User: The target is small nuclear ribonucleoprotein G.

Target sequence: MSQPPELKKFMDKKLSLKLHGGRHVQGILWGFDPFVNLVIDECVEMTTSGQQNNIGMVVIQRNGIIMLEALERV

Starting antibody Fv, with heavy (HC) and light (LC) chains each numbered sequentially: VH: QVQLVQSGAEVKKPGASVKVSCKASGYTLYVDTFHWVRQAPGQGLEWMGRILPSFGLIKYAPRLQDRVTMTRDTSTSTVYMELSSLRSEDTAVYYCARTPQATSEYWGQGTTVTVSS VL: DVVMTQSPLSLPVTLGQPASISCKSSQSLLFTTNINFLNWFQQRPGQSPRRLIYEASKRASGVPDRFSGSGSGTDFTLKISRVEAEDVGVYYCMQHLHNPYTFGQGTRLEIK

Backbone model:
Amino acid sequence: MSQPPELKKFMDKKLSLKLHGGRHVQGILWGFDPFVNLVIDECVEMTTSGQQNNIGMVVIQRNGIIMLEALERV
Amino acid sequence: QVQLVQSGAEVKKPGASVKVSCKASGYTLYVDTFHWVRQAPGQGLEWMGRILPSFGLIKYAPRLQDRVTMTRDTSTSTVYMELSSLRSEDTAVYYCARTPQATSEYWGQGTTVTVSS
Amino acid sequence: DVVMTQSPLSLPVTLGQPASISCKSSQSLLFTTNINFLNWFQQRPGQSPRRLIYEASKRASGVPDRFSGSGSGTDFTLKISRVEAEDVGVYYCMQHLHNPYTFGQGTRLEIK
């Protein structure tokens, strides 16, 4: 997996992440490690009730990610 | 219970460097981040950068990135800010701040750095 | 850089009266429909800054309920419902959505 080069493009970008268990978060990619664990700054979880909860800085493991999408160009 | 204790005041000449330390007492969270903010005499606040010690991840203010270096020592719960090629306009109080939770924020006592010829 | 513009810069207030401080951002601070990356800080004379408000409207831990924040996008307001002597100091808004993080120029609150 060539994740480090691809993830580098997303550094400092606003992202949307679909996680296992139906969870959806948005945040800013602040960093990653070789195992594709992501450090997400100002992570906001979108609940099914429509609430948006800022959970701060979090680490999200690769095996928990279904889909990752940039919310801004480049 | 959490305190941030910064190193003592420094007087430097133009062209020198200064390294300010900020030690966290109490325990820290894995994803704790620290900020450096400075305040020139009689002036407002200027954000200098942010470090996540557990990962060594750093974001610098672009205007300072060529002269500022932030480092950490996780074994002593200490973060550092080093500013090189000092100028008289770098005279300021330098603060570290820590935000372990969205509802909580802790500030060091400040470190006065005076740059004079 | 995102410019944060506060008004007024000097705010003399009679003890026990309300105070209001405006902060305008040159770019939107709205990250989602409900979350604005806007903080308010208080700096009492001779002290380190203290965060009062985060996410534009949420009070930080230990902050009295006479402090409230409002606004969204580019226009934000800090209100003190009844000014007390201990509220003397300088108040800063700060954005942390866009790099670099930037502060307003400060509003000096004084008891007249």

Model: All structures and binding changes here are computational predictions, not measurements.

User: Does the LC I35M variant retain, exceed or fall short of the starting design's binding?

Model: It is predicted to retain it. Methionine keeps isoleucine's contact with target Val44 and reaches Gln52 and Asn54, but LC Phe31 loses target Gln26. These changes may cancel, and LC Ile35 stays.

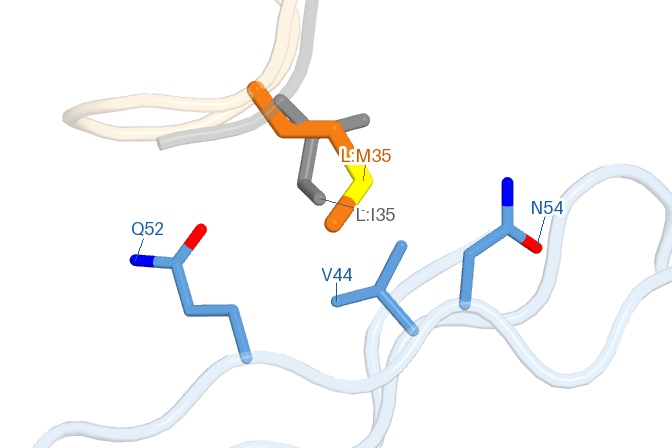
LC I35M beside target Val44, Gln52 and Asn54, with the old side chain gray, the new one orange and the target's residues blue. Each close-up shows one of several predicted models, with close polar atoms joined by dashes; only those that persist from model to model count as bonds in the text.

User: Is HC F55N/LC N34D bad news for binding?

Model: Yes, predicted binding suffers badly. HC Phe55 rests against target Val39 and Val59, while LC Asn34 makes a backbone hydrogen bond to target Gln52. The variant has no reliable pose, so lost hydrophobic packing is only a possible cause.

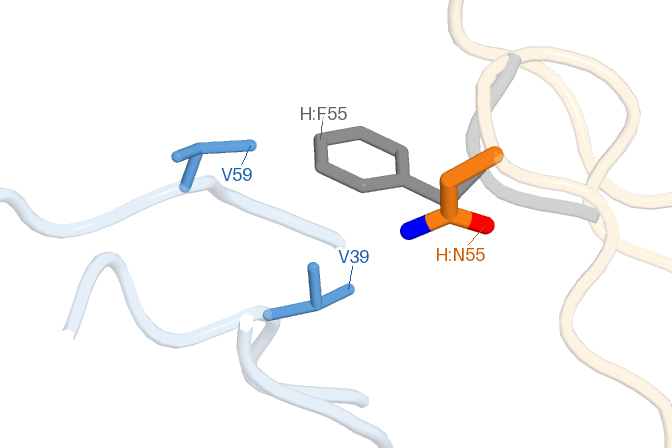
HC F55N laid onto the earlier pose, with target Val39 and Val59.

User: What does HC T33I/HC R50I/LC L97H do to complex formation?

Model: It is predicted to be strongly disfavoured. The original residues touch target Met57, Trp30 and Lys14, respectively, and the arginine pairs with target Asp41. Isoleucine cannot form that salt bridge, but three replacements and an uncertain pose leave the cause open.

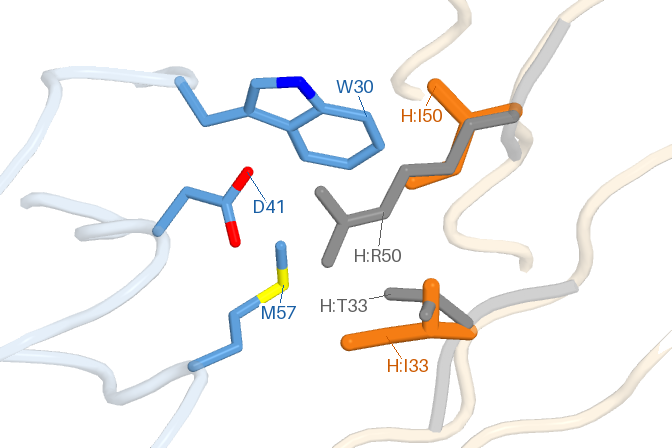
HC T33I/R50I laid onto the earlier pose, with target Trp30, Asp41 and Met57.

User: What happens if I introduce LC F37W?

Model: Predicted binding increases. Phenylalanine lies against target Glu42, and the larger indole also covers Val44 and Asn54, probably outweighing a lost contact between HC Lys59 and target Trp30. This becomes the best design so far.

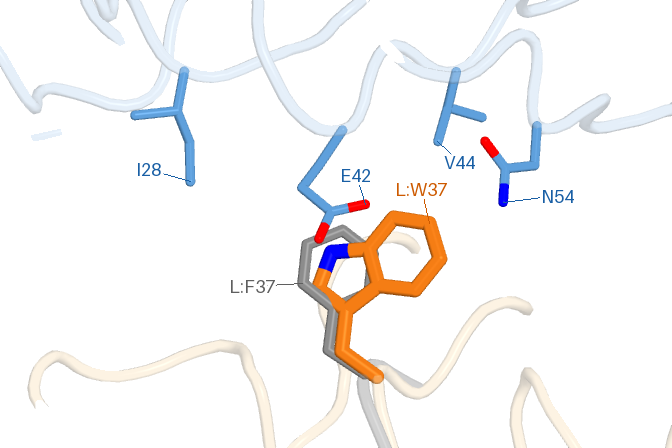
LC F37W with target Ile28, Glu42, Val44 and Asn54.

User: How does LC T33R/Y101A compare with that design?

Model: Its predicted binding falls short. LC residue 33 trades a hydrogen bond to target Gln52 for one to the Gly50 backbone, and alanine loses tyrosine's faint contact with target Asp41 and Glu42. Either could be responsible.

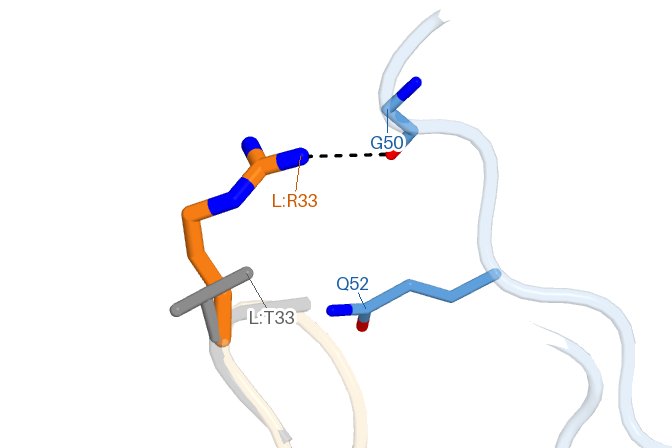
LC T33R with target Gly50 and Gln52.

User: Is HC R50G bad news?

Model: Yes, modelled binding suffers. Arginine lies against target Trp30 and pairs with Asp41, whereas glycine only grazes Trp30. New packing by HC Leu52 on target Val39 and LC His96 on target Glu42 apparently cannot compensate.

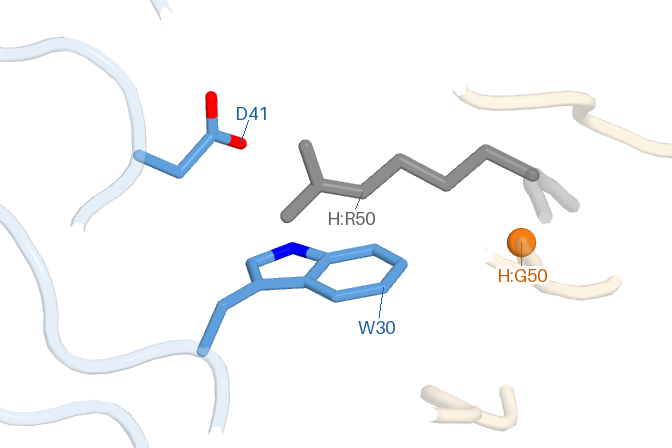
HC R50G with target Trp30 and Asp41.

User: Predict the effect of HC L52I on complex formation.

Model: It is predicted to be strongly disfavoured. Leucine contacts target Trp30 and Met57. Isoleucine branches closer to the backbone and may fit poorly there, though no dependable pose confirms this.

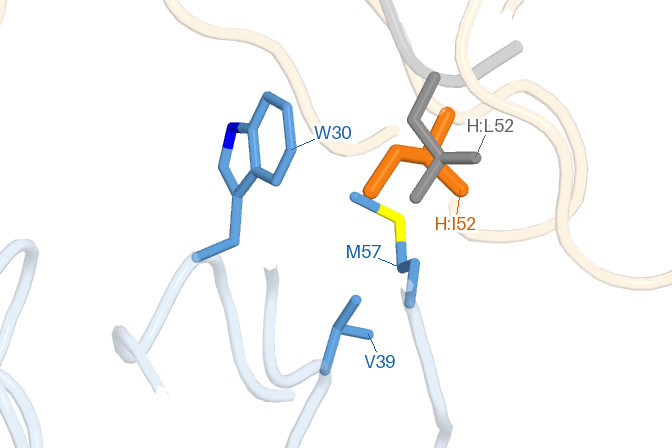
HC L52I with target Trp30, Val39 and Met57.

User: Suppose I introduce HC I51W. What happens?

Model: Predicted binding decreases. Both residues merely brush target Trp30. HC Lys59 regains that tryptophan while HC Val31 loses target Met57, so the added bulk may shift the neighbouring loops.

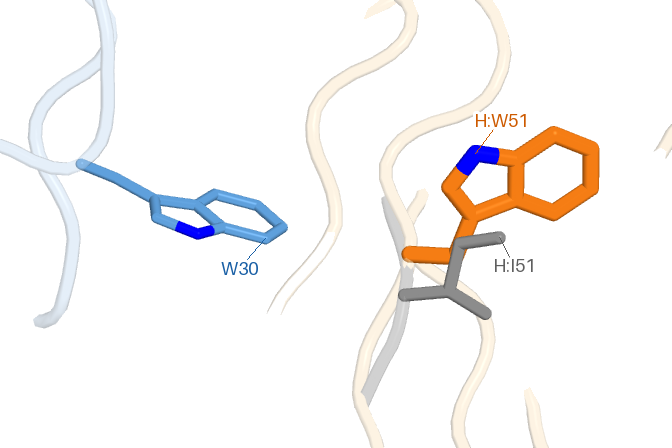
HC I51W with target Trp30.

User: Does LC T32S/N34G match, exceed or fall short of the best design so far?

Model: It is predicted to fall far short. Both original residues touch and hydrogen-bond to target Gln52, and the threonine also meets Val44. Smaller residues might loosen this loop, but the variant cannot be placed reliably.

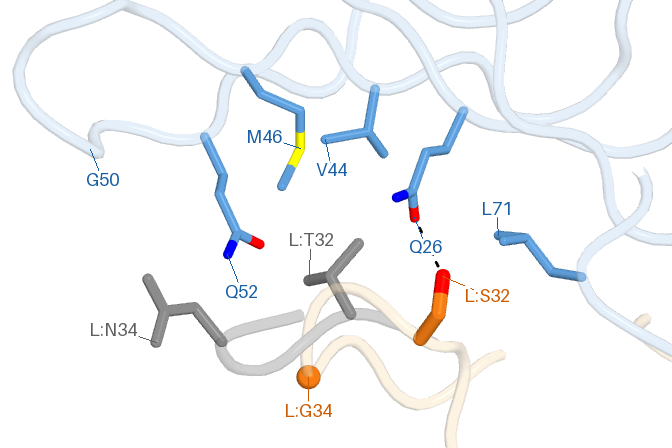
LC T32S/N34G with target residues including Val44 and Gln52.

User: Is LC F31M bad news for binding?

Model: Yes, predicted binding drops sharply. Phenylalanine spans target Lys14, Gln26, Gly27, Ile28 and Val44, with a backbone hydrogen bond to Lys14. Flexible methionine probably cannot stand in for that broad ring, although its pose is uncertain.

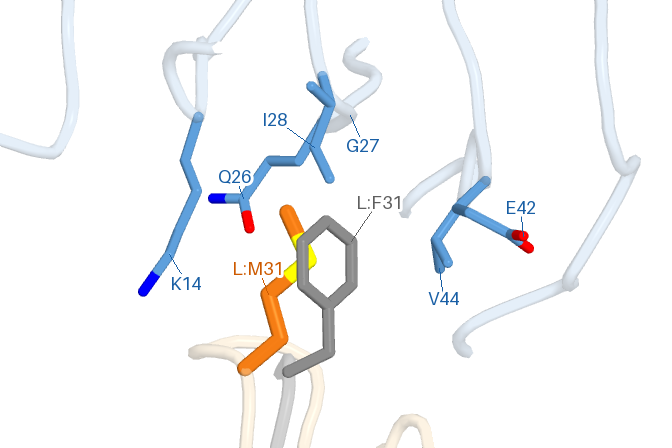
LC F31M with target Lys14, Gln26, Gly27, Ile28, Glu42 and Val44.

User: How does LC T33I affect complex formation?

Model: It is predicted to be disfavoured. Threonine hydrogen-bonds to target Gln52. Isoleucine, lacking a hydroxyl, bonds only through the backbone, and LC Asn34 stops packing against that glutamine. A small polar residue seems to suit this spot.

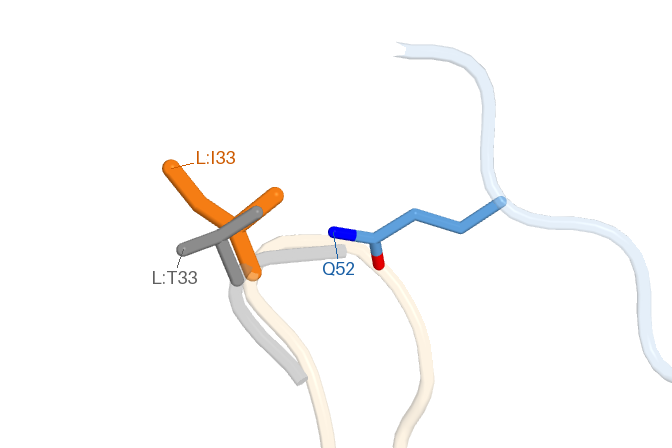
LC T33I with target Gln52.

User: What happens to binding with HC V31L/F55W?

Model: It is predicted to increase. Leucine extends valine's contact with target Met57 to Val58 and Val59. Tryptophan keeps target Val39 and Val59 and adds Phe32, Asp33 and Asn37. Both plausibly bury more of these largely hydrophobic strands, so neither gets sole credit. Both join the best design so far.

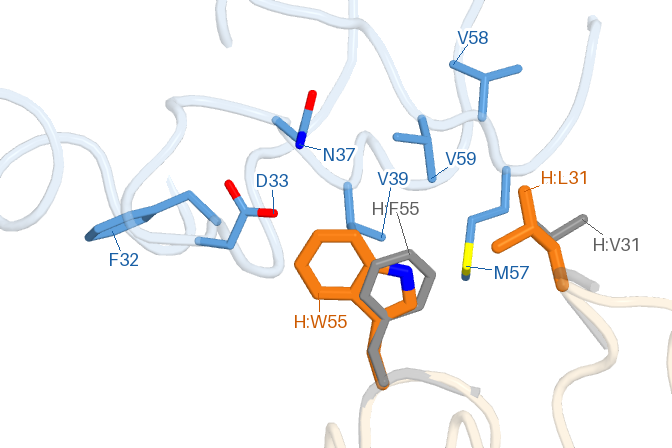
HC V31L/F55W with target Phe32, Asp33, Asn37, Val39, Met57, Val58 and Val59.

User: How does HC A102V/LC W37L/LC H96R compare with that design?

Model: It exceeds it in predicted binding. HC Val102 reaches target Asn54, where alanine has no lasting contact. LC Arg96 turns histidine's hydrogen bond with target Glu42 into a salt bridge. LC Leu37 keeps Glu42 but gives up target Val44 and Asn54, perhaps making room for the arginine. Nearby, LC Phe31 gains Glu42, and LC Thr32 loses its packing against target Gln52. The three effects cannot be separated, and all three replacements carry forward.

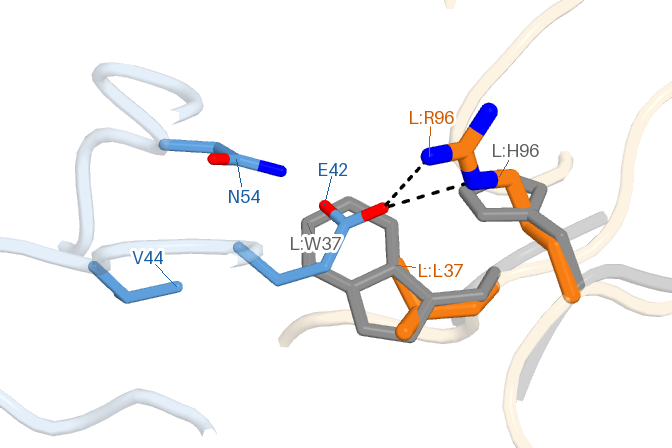
LC W37L/H96R with target Glu42, Val44 and Asn54.

User: Is HC W55Y bad news?

Model: Yes, computed binding suffers. Tyrosine holds target Val39 and Val59 but loses Phe32, Asp33 and Asn37. LC Arg96 gains a salt bridge to target Asp41, yet the indole's wider reach appears to matter more.

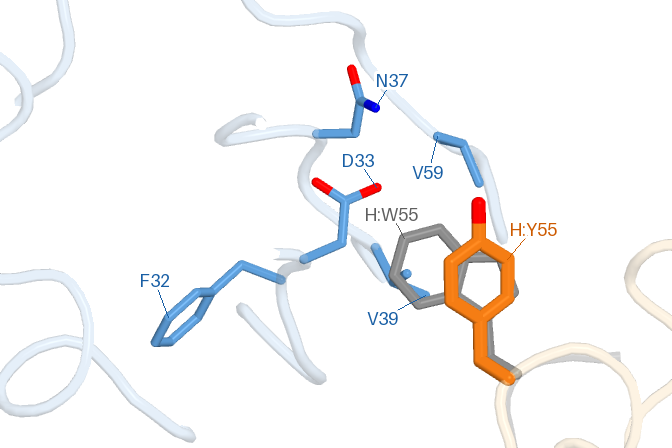
HC W55Y with target Phe32, Asp33, Asn37, Val39 and Val59.

User: Predict the effect of HC R50V/LC I35H on complex formation.

Model: It is predicted to be disfavoured. Valine keeps target Trp30 but forfeits the Asp41 salt bridge. Histidine, like isoleucine, touches target Val44 and Gln52, but LC Asn34 loses its hold on Gln52. Either loss may outweigh the contacts gained by HC Thr33 with target Met57 and HC Lys59 with target Trp30.

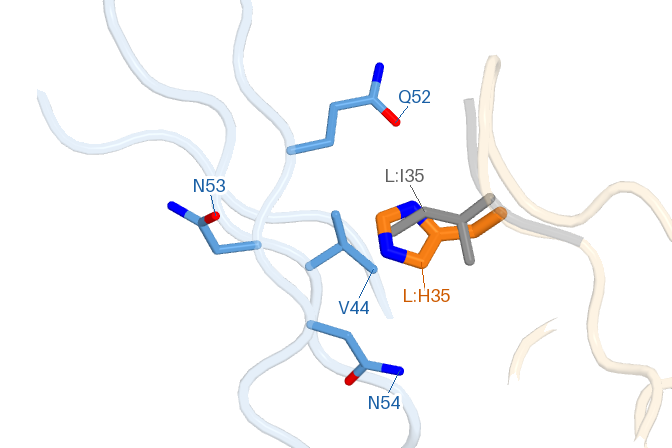
LC I35H with target Val44, Gln52, Asn53 and Asn54.

User: Which design is best overall?

Model: The one carrying HC V31L/F55W/A102V and LC F37L/H96R relative to the start. Its predicted binding is far better, and its interface is modelled with confidence.

Its sequence: VH: QVQLVQSGAEVKKPGASVKVSCKASGYTLYLDTFHWVRQAPGQGLEWMGRILPSWGLIKYAPRLQDRVTMTRDTSTSTVYMELSSLRSEDTAVYYCARTPQVTSEYWGQGTTVTVSS VL: DVVMTQSPLSLPVTLGQPASISCKSSQSLLFTTNINLLNWFQQRPGQSPRRLIYEASKRASGVPDRFSGSGSGTDFTLKISRVEAEDVGVYYCMQRLHNPYTFGQGTRLEIK

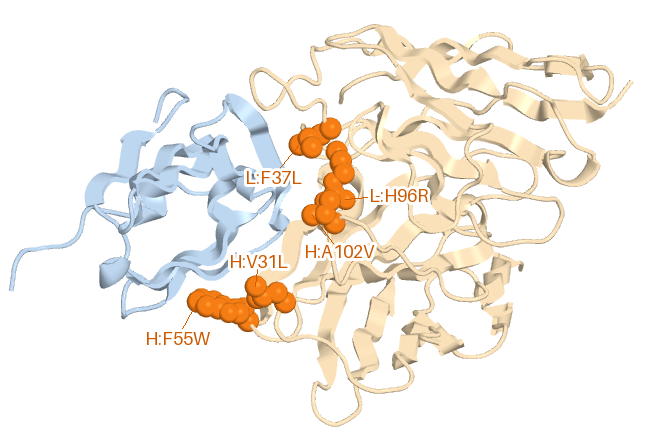
The final complex, with the target pale blue, the binder pale orange and side chains that differ from the start as orange spheres.

User: What does this target want from a binder?

Model: The predictions favour broad aromatic rings on its strands: tryptophan at HC 55 over target Phe32, Val39 and Val59, and phenylalanine at LC 31 over target Lys14, Ile28 and Val44. They also favour leucine at HC 52 against target Trp30 and Met57, and arginine at HC 50 opposite target Asp41. LC Thr32, Thr33 and Asn34 supply hydrogen bonds to target Gln52.

LC Arg96, paired with target Glu42, and the aliphatic HC Leu31, HC Val102 and LC Leu37 are supported only in combination with other replacements.

The predictions argue against removing HC Arg50, shrinking either key ring, moving the branch at HC 52, adding bulk at HC 51 or disturbing the polar loop around target Gln52.